Designing a minibinder against an Erythrobacter barstar family protein

The surface this binder covers joins the N-terminal stretch of its target, a barstar family protein from an unclassified Erythrobacter, to a later helix and strand. It offers an exposed tryptophan and several leucines, bordered by polar side chains and arginines.

Target sequence: MTWTVDLHLLQDGAVHLFWQRAILDKWCADLAALGYDLHLIDCTDPGTMRTRFSEVLHWEEQFGYGPWTGNLDALNDGMRDWPFEGNDKVALVLLGFDRHVSRGEREAIALLDIIETQSRNSLLQGARLLALVQTEDRSFFTPDLGGRPAMWNPDEWSNASRGL

Starting binder, 92 residues: MEDDDEIIERMAEILSDEDFDAERAFLFALAMRQPTEDNMKEFAKLFAALLGRMEEYMVENGDIDEDILEFIARRKGRVAEVLDELEEREDR

Modelled complex:
């Protein structure tokens, strides 16, 4: 099957928003079945988040220090040359991202922009990077990331019959 | 885009491979941004060829995806406009 469903996600950008955990879990299972390495990153606590990003990106191996301090220029460098060993399909699953946004919206959006930029760069090499962003904020909105805002997963629209 | 010459070389590599990798071509096309003016005509010609080869692949193999065909059609239209503009410049 040449045209797998992850390619349809990538058409809309690398960063995809989820409110309902059941919808996120279904997409995680679908991506895993396509051979994606899924990296769950709990964003509710800054220390946990930074430690998990450091593990995922092999930070200490790359830079000789650790953990990542939260510096976004360093994050951009740490993601630039495909730090994900052994796989060309990777999904970062950012859980509780609303808590990271509440600590600094500009910084949180800049993090997503870095991911979008690195995903686009990796596409030139045939590598696939997605970010599945779970948030409790049903109204979360980003400015353009690489020319377009982050998209709510389409299933969120059909299942949002409840009440916003 | 990094370096226009590197991008052009990669498109040429994808197109010249006897075993055309349609998925890689599509991922590459998703990443495409407008090149600098220095290499714009060569870039546009190769990108048009890449898009055409993907379409040909889908038809030849019966491996049709309507969303991807729509993507291809949109990009082919844009590339044709760019090529027409460049040819008009050369005729001045």
């Amino acid at each position: 099957m040449t045209w797998t469903v992850d390619l349809h996600l990538l058409q809309d950008g690398a960063v995809h928003l989820f409110w309902q955990r059941a919808i996120l879990d279904k997409w995680c299972a679908d991506l895993a079945a396509l051979g994606y390495d899924l990296h769950l990153i709990d964003c509710t606590d800054p220390g946990t988040m930074r430690t998990r990003f450091s593990e995922v990106l092999h930070w200490e191996e790359q830079f000789g220090y650790g953990p990542w301090t939260g510096n976004l220029d360093a994050l951009n460098d740490g993601m630039r040359d495909w730090p994900f060993e052994g796989n060309d399909k990777v999904a970062l699953v950012l859980l509780g991202f609303d808590r990271h946004v509440s600590r600094g919206e500009r910084e949180a959006i800049a993090l997503l922009d870095i991911i979008e930029t690195q995903s686009r760069n990796s596409l030139l090499q045939g590598a696939r990077l997605l970010a599945l962003v779970q948030t409790e904020d049903r109204s979360f909105f980003t400015p353009d990331l690489g020319g377009r805002p982050a998209m709510w997963n389409p299933d969120e629209w059909s299942n949002a019959s409840r009440g916003l | 885009m990094e370096d226009d010459d590197e991008i052009i070389e990669r498109m040429a590599e994808i197109l010249s491979d006897e075993d055309f990798d349609a998925e890689r071509a599509f991922l590459f096309a998703l990443a495409m941004r407008q090149p600098t003016e220095d290499n714009m005509k060569e870039f546009a010609k190769l990108f048009a060829a890449l898009l055409g080869r993907m379409e040909e692949y889908m038809v030849e193999n019966g491996d049709i995806d309507e969303d991807i065909l729509e993507f291809i059609a949109r990009r082919k239209g844009r590339v044709a406009e760019v090529l027409d503009e460049l040819e008009e410049r050369e005729d001045r």

The binder's second helix lies across target L7, L10, L123 and L124, while its third and fourth helices and the loop between them gather around target W3. All structures and binding outcomes here are predicted by computation, and none is measured. Mutations are always in the binder, and each candidate is made from, and compared with, the best design so far.

Candidate 1. Binder F26 rests against target W3, L7 and Q11, while Q34, in a loop, has no lasting contact. If we make F26->L/Q34->R, do we lose predicted affinity? Prediction: No, affinity is about the same, and we keep the starting design. L26 touches target M1 instead, and R34 just grazes G147. The binder shifts, bringing its L30 onto target W3 and L7, which may make up for the lost aromatic ring.

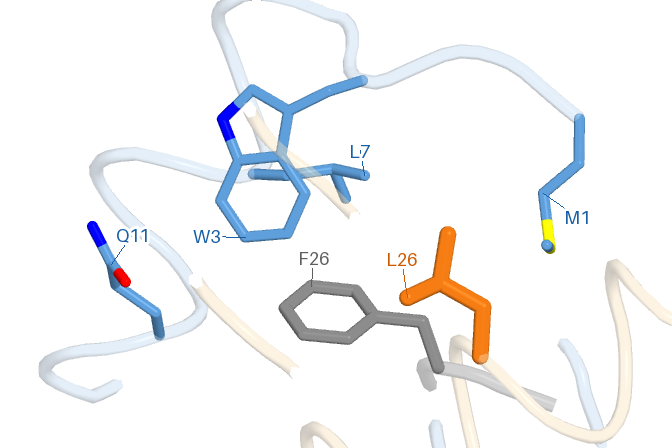
F26->L near target M1, W3, L7 and Q11, with the old side chain gray, the new one orange and the target's residues blue. In every panel, a dashed line is a polar contact in that particular model; the discussion ignores those that don't recur across predictions.

Candidate 2. Binder D3 and Q34 are both loop residues without a steady hold on the target. If D3->L/Q34->R went in, would the modelled complex be more or less stable? Prediction: About equally stable, so neither mutation is kept. The new side chains also make no lasting contact, which fits the unchanged outcome.

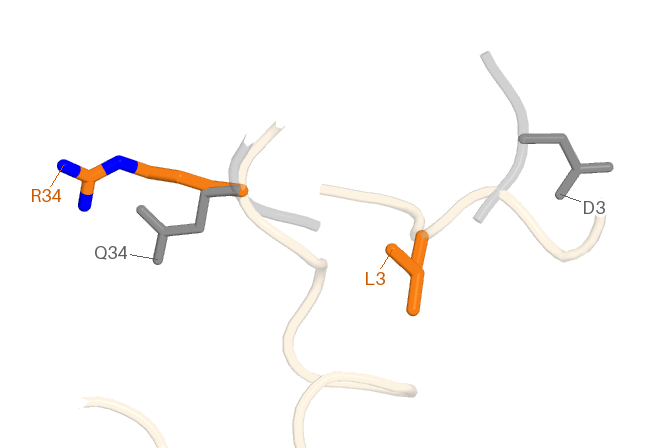
D3->L/Q34->R, with no target residue close enough to draw.

Candidate 3. Now take D3->L alone, replacing an acid that has no steady target contact. Does this variant lose or gain predicted affinity? Prediction: It loses affinity and is set aside. L3 still does not engage the target. Elsewhere, binder F26 trades target Q11 for M1, and binder L30 leaves L10. The contacts do not explain why this mutation costs something alone but not alongside Q34->R.

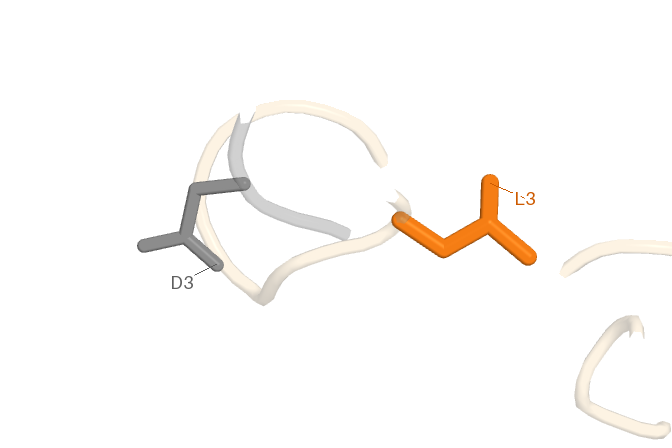
D3->L, with no target residue near enough to show.

Candidate 4. The other half of that pair is Q34->R, at a glutamine with no regular partner on the target. Does it give the target a stronger partner in the model? Prediction: No, an equivalent one, and the starting design stays. R34 finds no lasting contact either. All the candidates carrying it come out about level, suggesting that this position matters little to the interface.

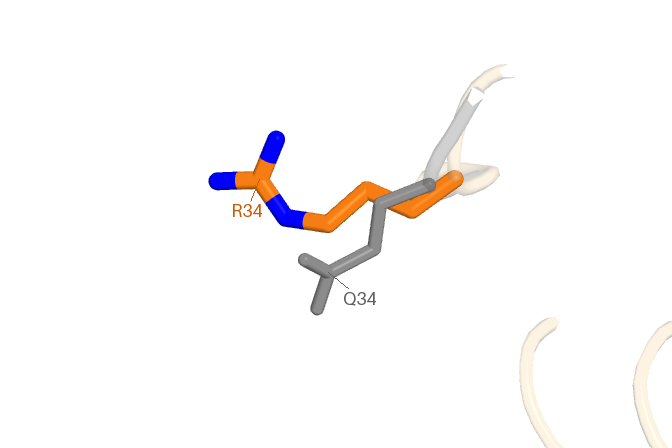
Q34->R, with no target residue within drawing range.

Candidate 5. Binder E23 forms a salt bridge with target R128, and binder D63 hydrogen-bonds to target T2 and the backbone of W3. How would E23->L/D63->Y change the modelled interaction? Prediction: It would weaken it greatly, and the pair is dropped. The binder can no longer be placed reliably. Leucine cannot form a salt bridge, and tyrosine is a bulky substitute for a short hydrogen-bonding acid, so either change could be responsible.

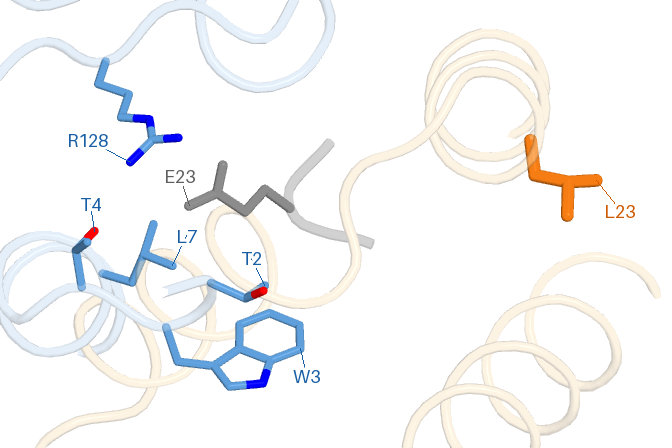
E23->L, with target T2, W3, T4, L7 and R128.

Candidate 6. Binder I64, in the loop before the fourth helix, only brushes target W3. How is predicted binding affected by I64->W? Prediction: Negatively, so isoleucine stays. W64 makes no steady contact. Binder D65 and D67 gain contacts with target W3, but the second helix loosens, with A22 leaving target W3, F26 leaving Q11 and A31 leaving R120. The large ring may disturb the loop without adding a contact of its own.

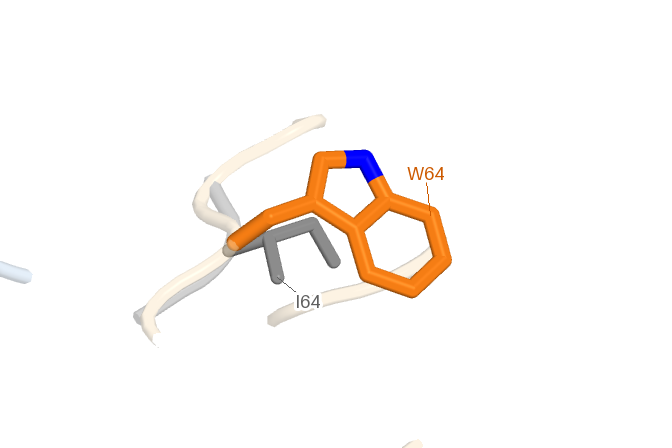
I64->W, with no target residue close enough to appear.

Candidate 7. Binder L27, in the second helix, nestles against target L123, G126 and R128. If we make L27->F, do we lose predicted affinity? Prediction: Yes, affinity falls sharply, and leucine stays. No dependable arrangement of the complex emerges. Both side chains are hydrophobic, so shape is the likely problem: a broad, rigid ring may not fit where a branched leucine does.

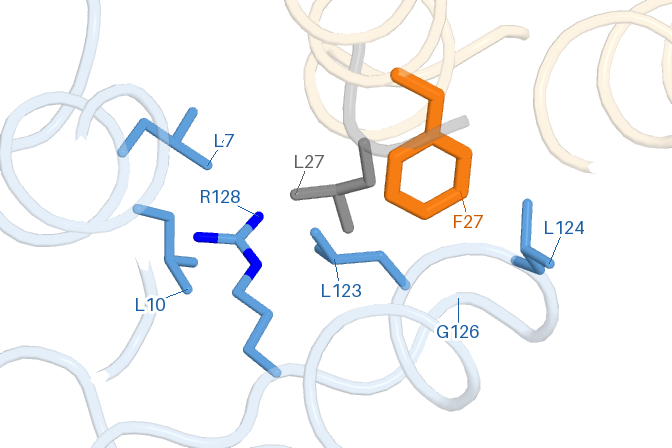
L27->F amid target L7, L10, L123, L124, G126 and R128.

Candidate 8. Next door, binder F28 leans on target L124. With F28->I, would the modelled complex be more or less stable? Prediction: About equally stable, and the mutation is not carried forward. I28 keeps the contact with L124, suggesting that a smaller hydrophobic side chain can serve here. Binder R24 gains a hydrogen bond to the backbone of L124, and binder R33 exchanges its packing against target R120 for a hydrogen bond to N121, with no net benefit.

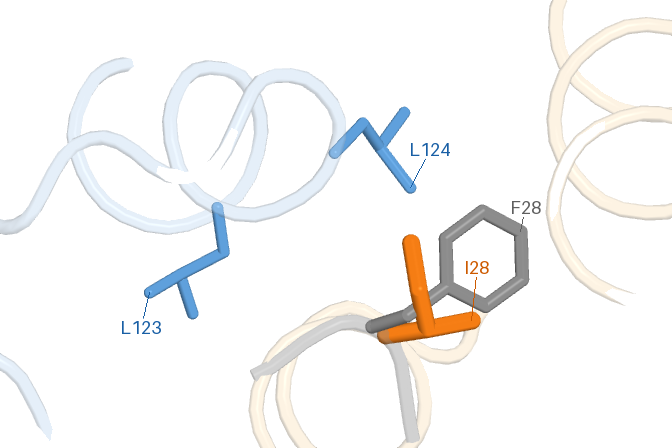
F28->I beside target L123 and L124.

Candidate 9. Binder E23 pairs with target R128, and binder L30 lies against target L10 and Q11. Does E23->Y/L30->D lose or gain predicted affinity? Prediction: It loses a great deal and is discarded. The model finds no convincing way to seat the binder. The salt bridge is removed, and a charge now replaces a leucine at a hydrophobic contact, where shedding water is costly. Both candidates that replace E23 fare badly, but each carries another mutation, so we cannot blame E23's loss alone.

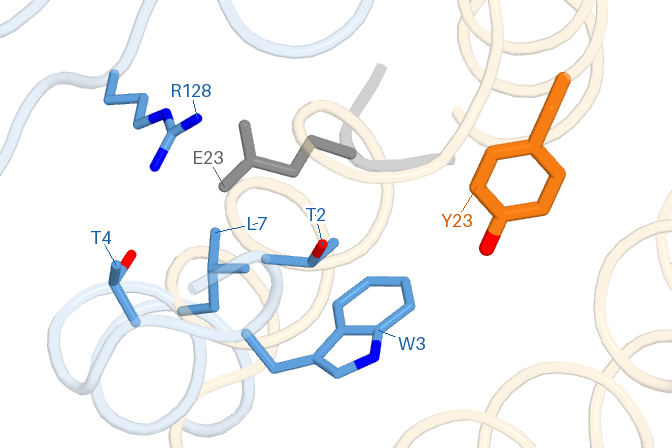
E23->Y, with target T2, W3, T4, L7 and R128.

Candidate 10. Binder A31 sits against target R120, L123 and L124, while F71, in the fourth helix, lightly touches target Q11. Does A31->Q/F71->Q give the target a stronger partner in the model? Prediction: No, a far weaker one, and we keep neither mutation. The binder's position becomes uncertain. A long polar side chain may crowd the space that alanine's methyl group fills, though losing the ring of F71 could also contribute.

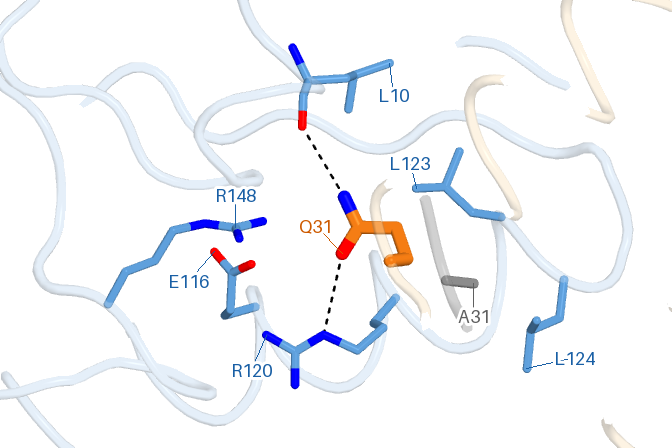
A31->Q, with target L10, E116, R120, L123, L124 and R148.

Candidate 11. Binder A22 touches target W3, and binder R33 lies against target R120, positive charge beside positive charge. How would A22->S/R33->L change the modelled interaction? Prediction: It would weaken it, so the pair is left behind. The binder shifts, with S22 only skimming target M1, and L33 skimming Q11 and R120. Binder Y57 loses target W3, and binder A31 loses R120. Lost packing may outweigh any relief from charge repulsion, but the two mutations cannot be judged separately.

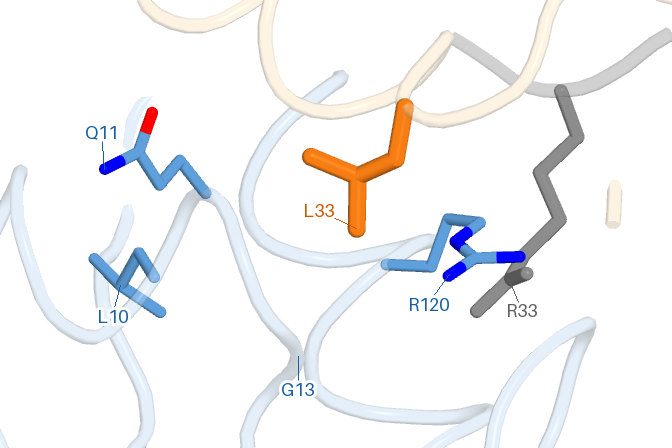
R33->L near target L10, Q11, G13 and R120.

Candidate 12. Return to binder A31, tucked against target R120, L123 and L124. How is predicted binding affected by A31->E? Prediction: Very negatively, and alanine stays. No trustworthy bound structure results, even though glutamate could in principle pair with R120. Together with the earlier glutamine, this suggests that the spot is too tight or too hydrophobic for a long polar side chain.

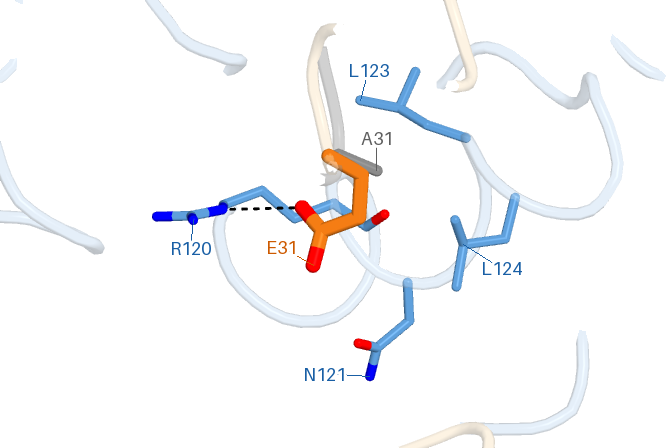
A31->E beside target R120, N121, L123 and L124.

Candidate 13. Binder A29 belongs to the second helix but makes no steady target contact. If we make A29->I, do we lose predicted affinity? Prediction: No, we gain it, and this becomes the best design so far. I29 has no lasting target contact either. However, binder I68 now reaches target H8 and Q11, and binder Y57 hydrogen-bonds to the backbone of M1 instead of resting on W3. Binder A22 lets go of W3, and F26 of Q11. The effect appears indirect, perhaps because isoleucine changes how the binder's own helices fit together.

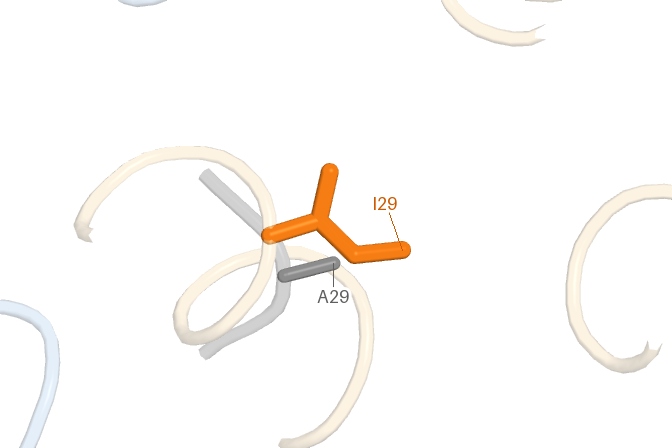
A29->I, with no target residue near enough to draw.

Candidate 14. In the design carrying I29, binder F71 rests against target Q11. If F71->Y went in, would the modelled complex be more or less stable? Prediction: About equally stable, so phenylalanine stays. Y71 keeps the same contact, and the backbone of binder A31 gains a hydrogen bond to target R120. The ring probably does the work at 71, with the hydroxyl adding little.

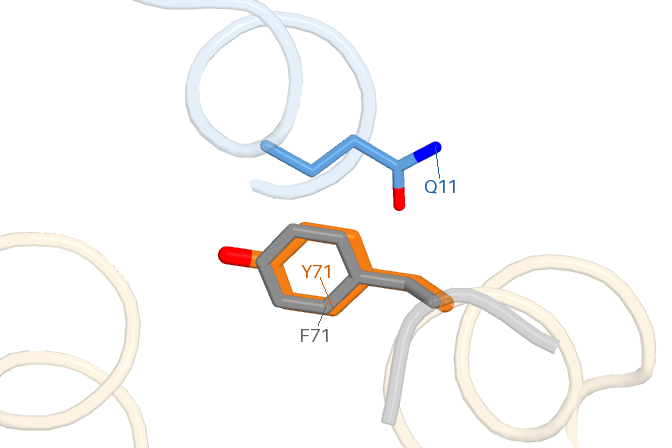
F71->Y beside target Q11.

Candidate 15. Still with I29 in place, binder F28 lies against target L124, and binder R33 sits near the like charge of target R120. Does F28->W/R33->G lose or gain predicted affinity? Prediction: It gains affinity, and both mutations are kept. W28 retains the hydrophobic contact and adds a hydrogen bond to the backbone of L124, something tryptophan's ring NH allows and phenylalanine's ring does not. G33 only grazes R120 and carries no charge, although binder R75 now approaches the like charge of target R148. The new bond, the removed repulsion or both could account for the gain.

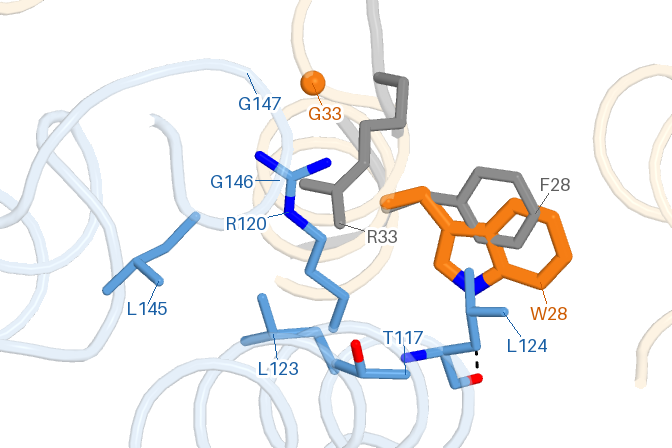
F28->W/R33->G, with target T117, R120, L123, L124, L145, G146 and G147.

The best design overall carries F28->W/A29->I/R33->G. Its interface is modelled with confidence, and it is predicted to bind far better than the start.

Final binder: MEDDDEIIERMAEILSDEDFDAERAFLWILAMGQPTEDNMKEFAKLFAALLGRMEEYMVENGDIDEDILEFIARRKGRVAEVLDELEEREDR

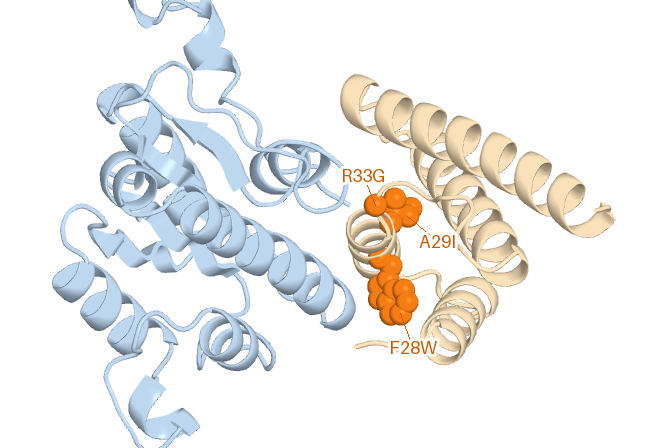
The whole final complex, with the target pale blue, the binder pale orange and the side chains that differ from the start as orange spheres.

So what does this target want? The predictions favor a closely fitted hydrophobic face on the binder's second helix: leucine at 27 against target L123 and G126, leucine at 30 against L10 and Q11, and a small alanine at 31 against R120, L123 and L124. Position 28 takes hydrophobic side chains of several sizes against target L124. The favored design combines tryptophan there with glycine at 33, and has isoleucine at 29, which seems to help indirectly.

On the other side, binder F26, M54, M58, D65 and I68 surround target W3, and either aromatic ring tried at 71 suits target Q11. The predictions also favor retaining the polar anchors: binder E23 with target R128, D63 with the target's N-terminus, and D65 with H8, though none was changed alone. They argue against phenylalanine at 27, long polar side chains at 31, tryptophan at 64 and, less certainly, a charge at 30.